Nanobody design against a cold-shock protein

The target is a cold-shock protein from the Terrabacteria group: MAIGTVKWFNAEKGYGFIAVDGAGDDVFVHYSAIETSGFRSLDEGQKVEFDVSQSPKGQQAEHVKPLS

The starting nanobody, numbered sequentially along its chain: DVQLVESGGGLVQAGGSLRLSCAASGFTFSSSDMYWGRQAPGKGREWVSFIDGGDGDTAYASSVKGRFTISRDNAKNTLYLQMNNLKPEDTALYYCAKITVLDSGDYFVSWGQGTQVTVSS

Co-folded model of the target and the binder:
């Protein structure tokens, strides 16, 4: 379980990047990983809670939940 | 076979400029989303800039907005990063990357070996 801040997200492309609180690589996020009942999008500067998984291309976010 | 070869790095004084190039082959460059990333010594990889394969929209990390410009030349299959007003904190290995995101939600990343940029104070 990690907390981070959205660096950039493009709703038309459906993906973006999260800066993880503390040290570490920026983490890729796909819209399908966003856990909301409504529109799956994120805003620059949005705080999020998420799980980090390893992939051949690096770390990626899963179970992404916006924080208010 | 995707190949990405970065060049144009070097040693530069603070306030200086460099232009990075990324030669691409093995895929349809003109329709591919591309980005630049960097990794400073002892730190994590940072996303720097993005350029859309479709309409050519660009995006930048806040730390480089107004100083860096991403561009592409589809006729030459080459991605560029113009870096102006360089600062010591810009010192890093810079790499270009291709992200492929499938309609299924699967994705994969291809990246080059990188080119070193060192900014002295």
């Amino acid at each position: 379980m990690a907390i981070g801040t959205v660096k950039w997200f493009n709703a038309e492309k459906g993906y973006g990047f999260i800066a993880v609180d503390g040290a570490g690589d920026d983490v890729f996020v796909h819209y399908s990983a966003i856990e909301t009942s409504g529109f799956r999008s994120l805003d620059e500067g949005q705080k999020v809670e998420f799980d980090v998984s390893q992939s051949p291309k690096g770390q990626q976010a899963e179970h992404v939940k916006p924080l208010s | 076979d995707v190949q990405l070869v970065e060049s144009g790095g070097g040693l530069v004084q603070a306030g200086g400029s460099l232009r990075l190039s990324c030669a691409a082959s093995g895929f349809t460059f003109s329709s591919s989303d591309m980005y630049w990333g960097r990794q400073a010594p002892g730190k994590g990889r940072e996303w720097v800039s993005f350029i859309d394969g479709g309409d050519g929209d660009t995006a930048y990390a806040s730390s480089v907005k107004g100083r860096f410009t991403i561009s592409r030349d589809n006729a030459k299959n080459t991605l560029y990063l113009q870096m102006n007003n360089l600062k010591p904190e810009d010192t890093a290995l810079y790499y270009c990357a291709k992200i492929t995101v499938l309609d299924s939600g699967d994705y994969f990343v291809s990246w080059g070996q990188g080119t070193q940029v060192t900014v002295s104070s």

All structures and binding outcomes here come from computation, and none has been measured.

1. What do Gly56→Pro, Val101→Ile, Tyr107→Leu and Val109→Asp do for the starting nanobody? Predicted affinity stays about level, so the starting design remains the baseline. Ile101 gives up valine's packing on target Tyr15 and Phe28, while Leu107 meets target Tyr15, Phe28 and His30 instead of Phe28 and Gln60. Positions 56 and 109 make little or no contact. The binder shifts, and gains may offset losses.

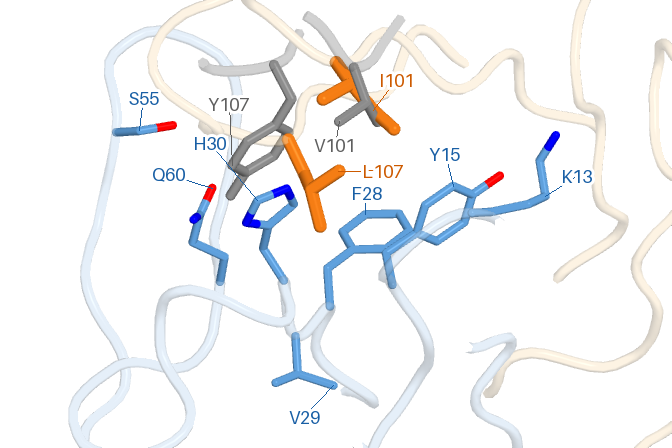
Tyr107→Leu and Val101→Ile with target Tyr15, Phe28, His30 and Gln60, showing old side chains in gray, new ones in orange and target residues in blue. These views use one predicted model apiece and draw its polar contacts as dashes; the text counts only contacts that most of the models share.

2. How do Leu102→Tyr and Asp106→Ala in CDR3 fare? The pair scores above the baseline and is carried forward. Neither position had a steady contact, and now Tyr102 grazes target His30 and Ala106 grazes target Gln60. Binder Phe50 gains packing on target Lys13, while binder Ile99 leaves target Phe17. These small changes do not clearly explain the gain.

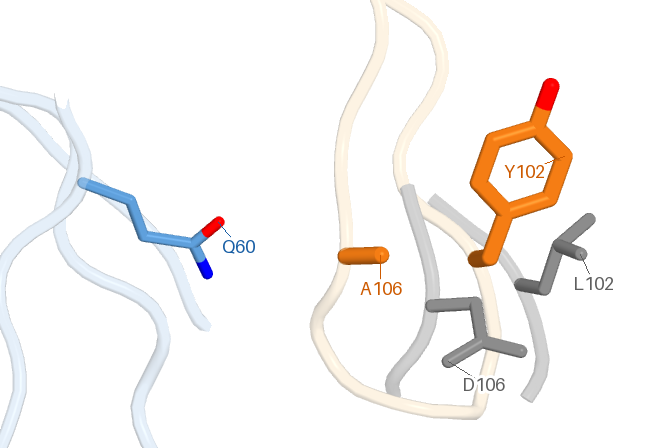
Asp106→Ala and Leu102→Tyr with target Gln60.

3. What follows from Phe50→Tyr in CDR2 and Ile99→Val in CDR3? Predicted affinity falls, and the baseline stands. Phe50 lies against target Trp8, Lys13 and Tyr15, but Tyr50 keeps only Trp8. The shorter Val99 loses isoleucine's contact with target Tyr15 and Phe28. Either loss of packing could be responsible.

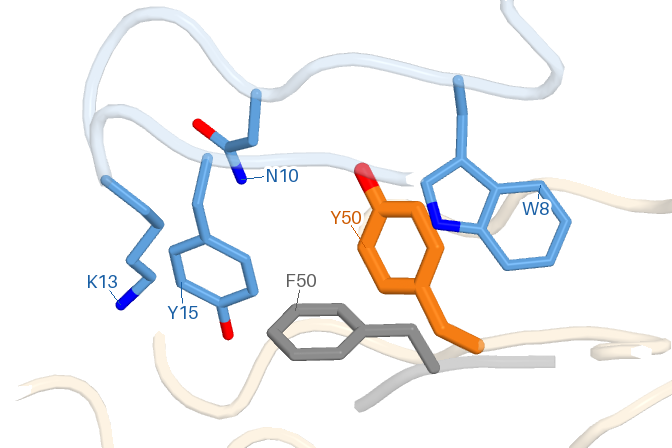
Phe50→Tyr with target Trp8, Lys13 and Tyr15.

4. What happens with Phe50→Trp and Val109→Asp? The modelled interaction gets stronger, and both substitutions join the baseline. Trp50 retains the packing on target Trp8, Lys13 and Tyr15 and adds a hydrogen bond to Tyr15, which phenylalanine's side chain cannot make. Asp109 brushes target Lys57, where valine had no steady contact. The new bond is a plausible cause, though the added negative charge may also help.

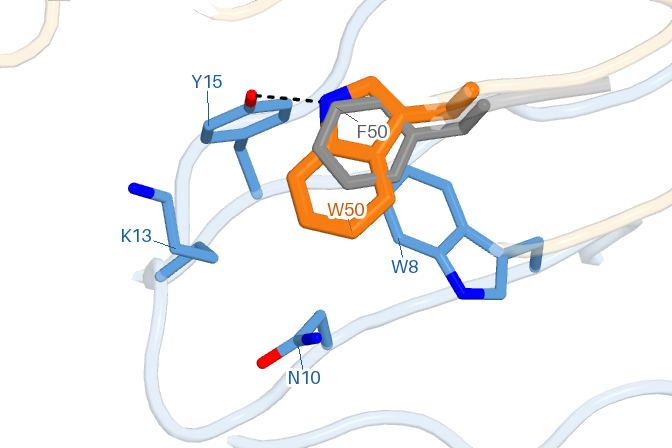
Phe50→Trp with target Trp8, Lys13 and Tyr15.

5. How does CDR3 respond to Ile99→Leu, Thr100→Val, Tyr102→Leu and Tyr107→Arg? Predicted affinity rises, making this the new baseline. Leu99 reaches target Phe17 as well as Tyr15 and Phe28. Arg107 lies on target Phe28 as tyrosine did, adds packing on Gly58 and hydrogen-bonds to the Gln59 backbone, while its own backbone bonds to Gln60. Binder Val101 also gains target His30. Val100 and Leu102 make no lasting contact, so positions 99 and 107 seem the likelier contributors.

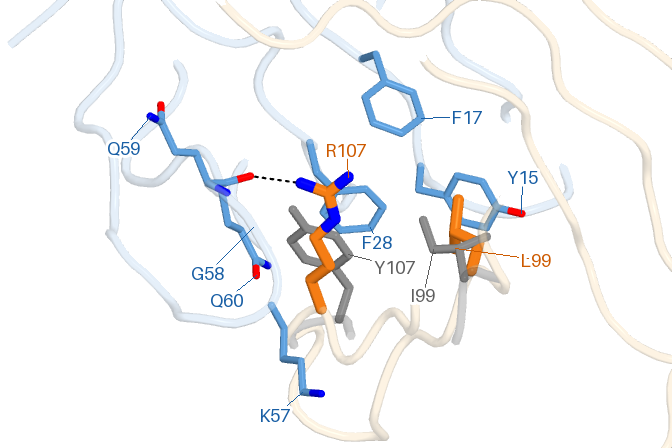
Tyr107→Arg and Ile99→Leu with target Tyr15, Phe17, Phe28, Gly58, Gln59 and Gln60.

6. What is the effect of Trp50→His with Gly105→Leu? The design scores far below the baseline and is set aside. His50 still hydrogen-bonds to target Tyr15, but its smaller ring loses target Lys13, whose salt bridge to binder Asp52 also breaks. Leu105 keeps glycine's backbone bond to target Gln60, yet CDR3 loses packing on target His30 and Gly58. Both sites may contribute.

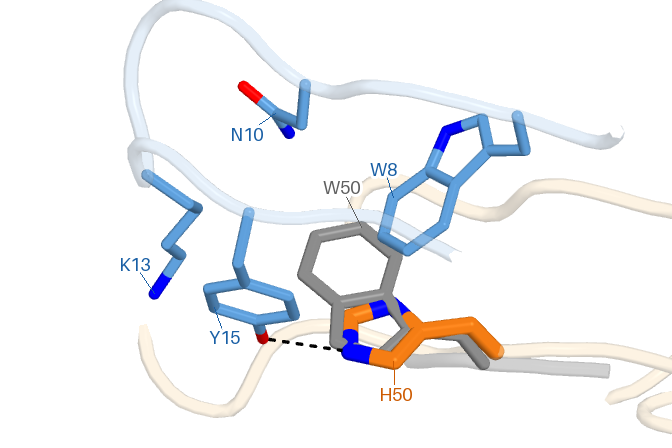
Trp50→His with target Trp8, Lys13 and Tyr15.

7. Where do Val101→Lys and Gly105→Ile leave the design? They are predicted to diminish binding greatly, and neither is kept. No reliable binding arrangement emerges, so the new contacts are unknown. Val101 sits among target Tyr15, Phe28 and His30, a patch that probably disfavors a long, charged side chain. Isoleucine may also restrict the loop where Gly105 bonds to target Gln60.

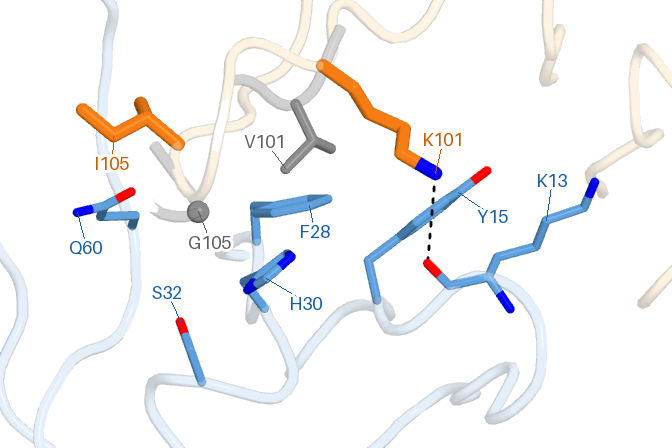
Val101→Lys and Gly105→Ile with target Tyr15, Phe28, His30 and Gln60.

8. What comes of Leu99→Phe and Ser104→Met? The modelled interaction gets much weaker, leaving the baseline unchanged. Phe99 meets the same target rings as leucine, Tyr15, Phe17 and Phe28, and Met104 loses serine's faint contact with target Ser32. Binder Arg107 loses its packing on target Gly58 and its backbone bond to Gln60, suggesting that the added bulk displaces the loop.

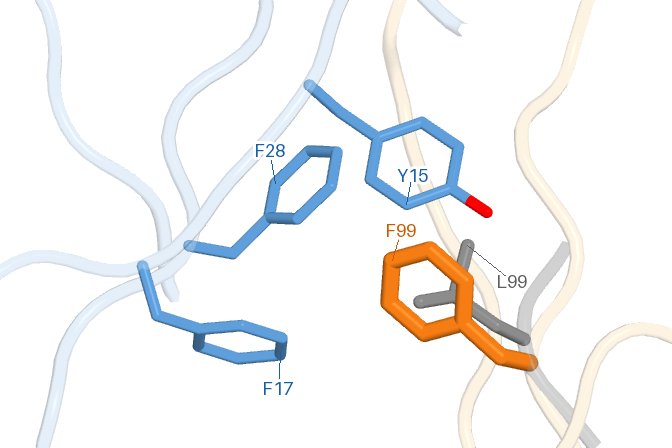
Leu99→Phe with target Tyr15, Phe17 and Phe28.

9. How does Trp50→Phe with Ala106→Tyr compare? It scores below the baseline and is dropped. Tyr106 packs against target Gln60, which alanine only skims. However, Phe50 loses the hydrogen bond to target Tyr15 and the contact with Lys13, and binder Leu99 leaves target Phe17. The losses appear to outweigh the gain.

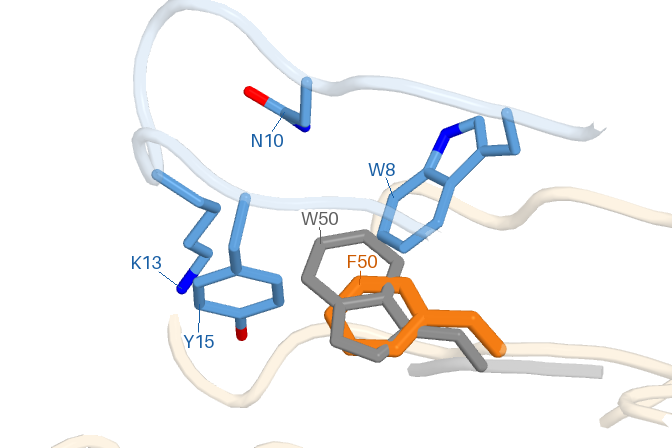
Trp50→Phe with target Trp8, Lys13 and Tyr15.

10. What do Trp50→Leu and Asp52→Tyr do in CDR2? Predicted affinity falls steeply, and the baseline holds. Leu50 touches only target Tyr15, while Tyr52 trades a salt bridge with target Lys13 for packing on Trp8, Lys13 and Tyr15. That lysine now pairs with binder Asp55 and loses binder Asp33, and binder Tyr35 and Leu99 both leave target Phe17. A ring at 52 apparently cannot make up for these losses.

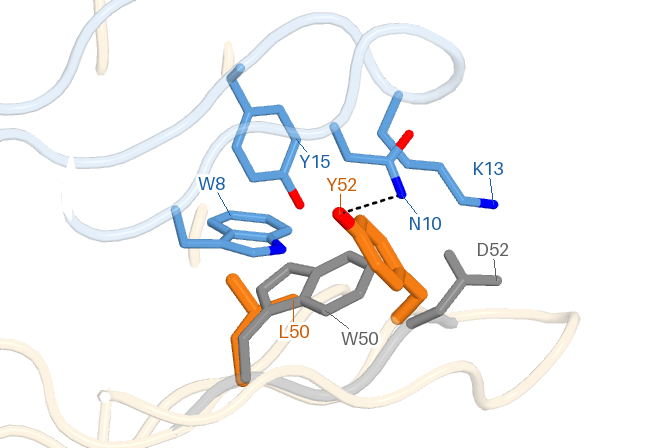
Trp50→Leu and Asp52→Tyr with target Trp8, Lys13 and Tyr15.

11. What if Asp52→Tyr comes with Val101→Trp? This variant scores far below the baseline and is discarded. It cannot be placed on the target with confidence. Possible causes are removal of the charge that pairs with target Lys13 and crowding where the small valine fits against target Tyr15, Phe28 and His30.

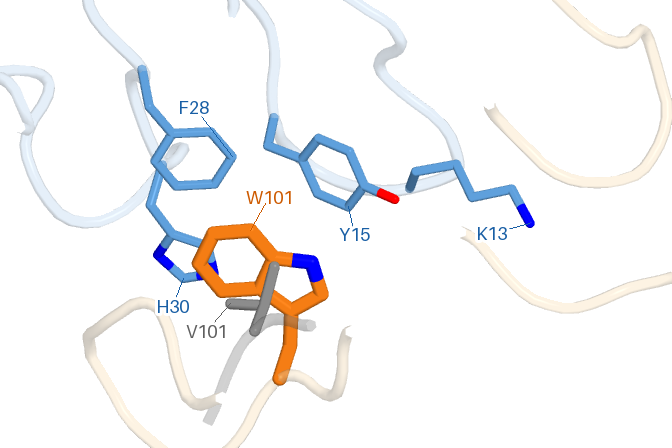
Val101→Trp with target Tyr15, Phe28 and His30.

12. What results from Trp50→Phe and Asp109→Glu? The pair is predicted to diminish binding sharply and is not retained. Phe50 keeps tryptophan's packing partners but lacks the bond to target Tyr15. Glu109 grazes target Lys57, as aspartate does, and also Phe17. Binder Leu99 loses target Phe17 and Phe28, and binder Val101 loses His30, so the longer acid may unsettle CDR3.

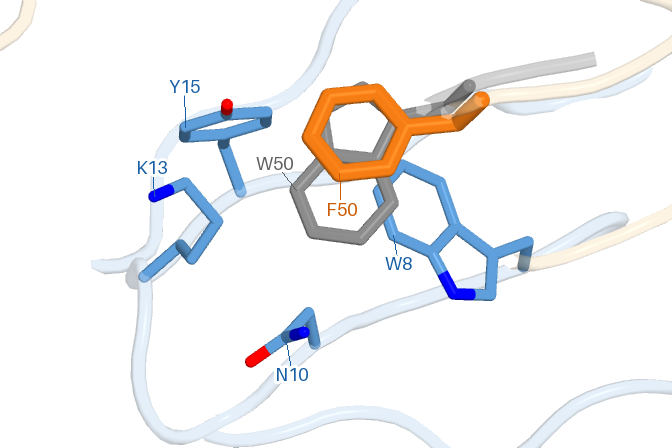
Trp50→Phe with target Trp8, Lys13 and Tyr15.

13. How do Trp50→Phe, Val100→Thr, Val101→Ile and Arg107→Leu work together? The modelled interaction becomes far weaker, so the baseline stays. Ile101 keeps valine's partners, and position 100 remains out of contact. Phe50 loses target Lys13 and the bond to Tyr15, while Leu107 loses target Gly58 and the bond to the Gln59 backbone. Nonpolar packing alone seems insufficient at one or both sites.

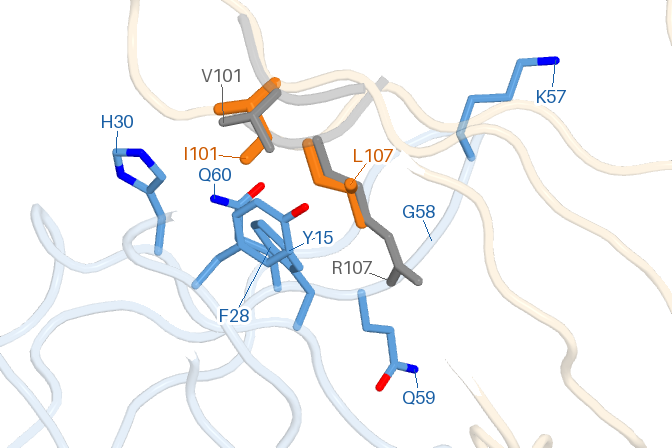
Arg107→Leu and Val101→Ile with target Tyr15, Phe28, His30, Gly58 and Gln59.

14. What about Tyr35→Phe in CDR1 with Ala59→Leu in CDR2? Predicted affinity falls a long way, and neither is adopted. Leu59 rests on target Trp8 as alanine does, but Phe35 loses tyrosine's contact with target Phe17. Binder Leu99 also leaves target Phe17 and Phe28. The missing hydroxyl or the extra bulk at 59 could alter how the binder sits.

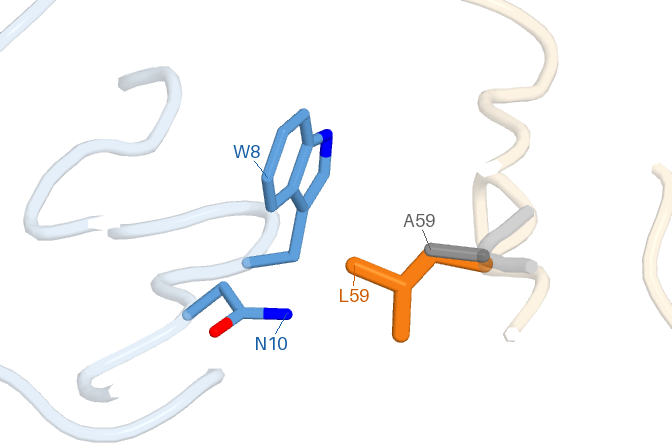
Ala59→Leu with target Trp8 and Asn10.

15. What changes with Trp50→Tyr and Phe108→Pro? The design scores far below the baseline, which remains in place. Tyr50 keeps the hydrogen bond to target Tyr15 but loses Lys13. Pro108 only skims target Lys57, against which phenylalanine packs, and binder Arg107 loses target Gly58. Proline's constrained backbone may reshape this stretch of CDR3.

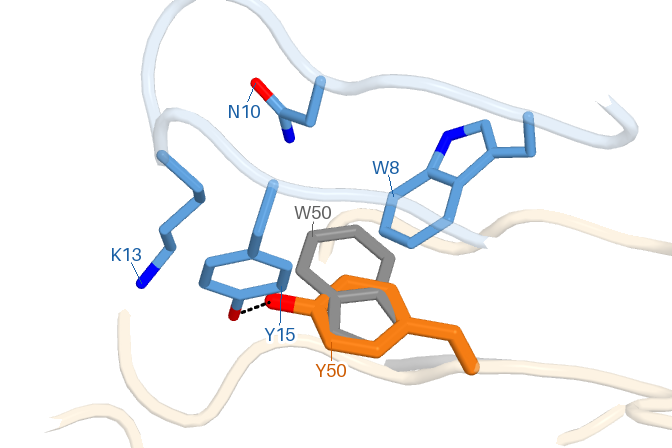
Trp50→Tyr with target Trp8, Lys13 and Tyr15.

16. How do Asp33→Gly, Tyr35→His, Leu99→Phe and Phe108→Leu fare? They are predicted to diminish binding greatly and are left out. There is no dependable model of the new contacts. Glycine cannot supply Asp33's salt bridge to target Lys13 or its hydrogen bond to Tyr15, and the other substitutions alter side chains lying on target Tyr15, Phe17, Phe28 and Lys57. Their effects cannot be separated.

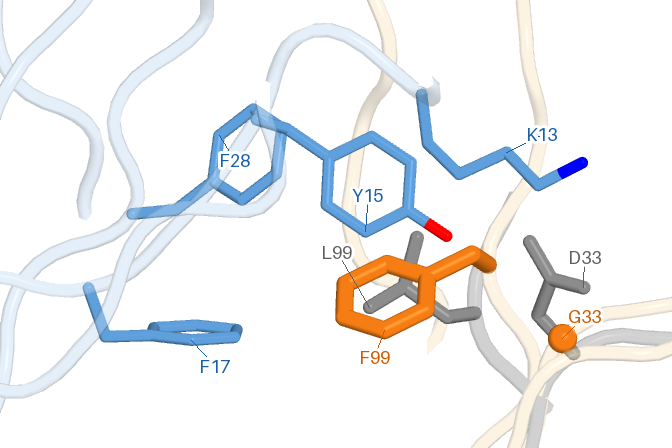
Leu99→Phe and Asp33→Gly with target Lys13, Tyr15, Phe17 and Phe28.

17. What is the outcome of Trp50→Phe with Arg107→Tyr? The modelled interaction gets much weaker, and the baseline is kept. Phe50 preserves the packing but not the bond to target Tyr15. Tyr107 still meets target Phe28 and bonds to the Gln59 backbone, but loses Gly58 and the backbone bond to Gln60. Packing on target Phe17 by binder Tyr35 and Leu99 also disappears, suggesting a wider loosening.

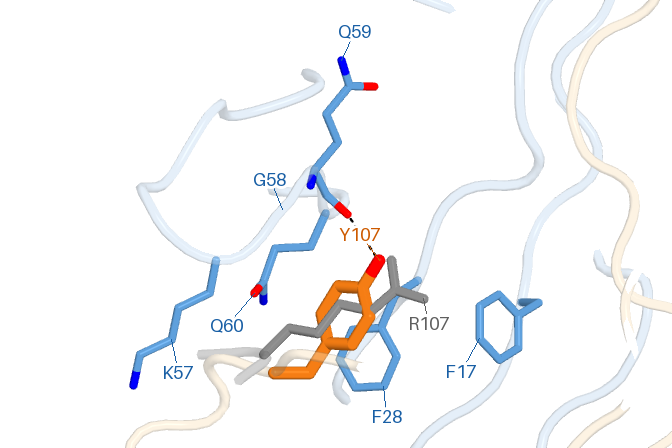
Arg107→Tyr with target Phe17, Phe28, Gly58, Gln59 and Gln60.

The best design overall comes from trial 5 and scores far above the start, with a confidently predicted interface. It carries Phe50→Trp, Ile99→Leu, Thr100→Val, Asp106→Ala, Tyr107→Arg and Val109→Asp, and position 102 is leucine again.

Its sequence is: DVQLVESGGGLVQAGGSLRLSCAASGFTFSSSDMYWGRQAPGKGREWVSWIDGGDGDTAYASSVKGRFTISRDNAKNTLYLQMNNLKPEDTALYYCAKLVVLDSGARFDSWGQGTQVTVSS

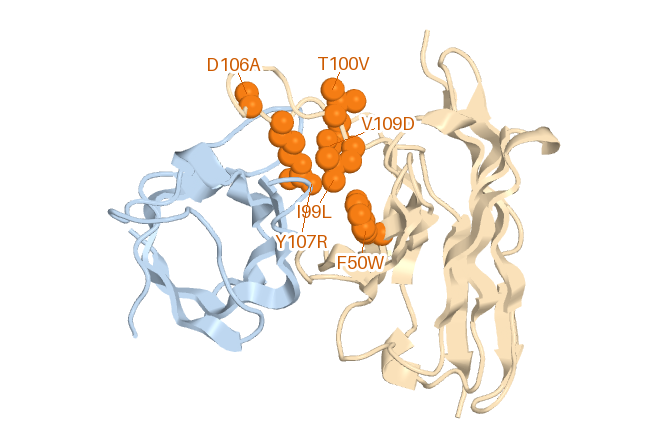
The whole final complex, with the target in pale blue, the binder in pale orange and side chains that differ from the start as orange spheres.

The predictions favor a binder that covers the target's exposed aromatic rings and adds polar bonds around them. At binder position 50 they favor tryptophan, the only residue tried there that both packs on target Trp8, Lys13 and Tyr15 and hydrogen-bonds to Tyr15. Binder Leu99 and Val101 supply modest aliphatic side chains across target Tyr15, Phe17, Phe28 and His30, supported by binder Tyr35. Binder Arg107 offers a long stem for target Phe28 and a hydrogen bond to the Gln59 backbone, while binder Phe108 lies against target Lys57.

The favored design also keeps acidic Asp33 and Asp52 around target Lys13. Its framework residues Arg45, Glu46 and Lys65 pair with target Asp25, Lys7 and Glu44 respectively, and its Trp47 covers target Lys7, Trp8 and Phe17, although no trial varies these framework positions.

Because substitutions always come in groups, preferences at single positions are inferences. With that limit, the predictions favor avoiding smaller residues at binder position 50, large rings at 99 or 101, a charge at 101, bulk in place of Gly105 or Ala59, and loss of the acids at 33 and 52.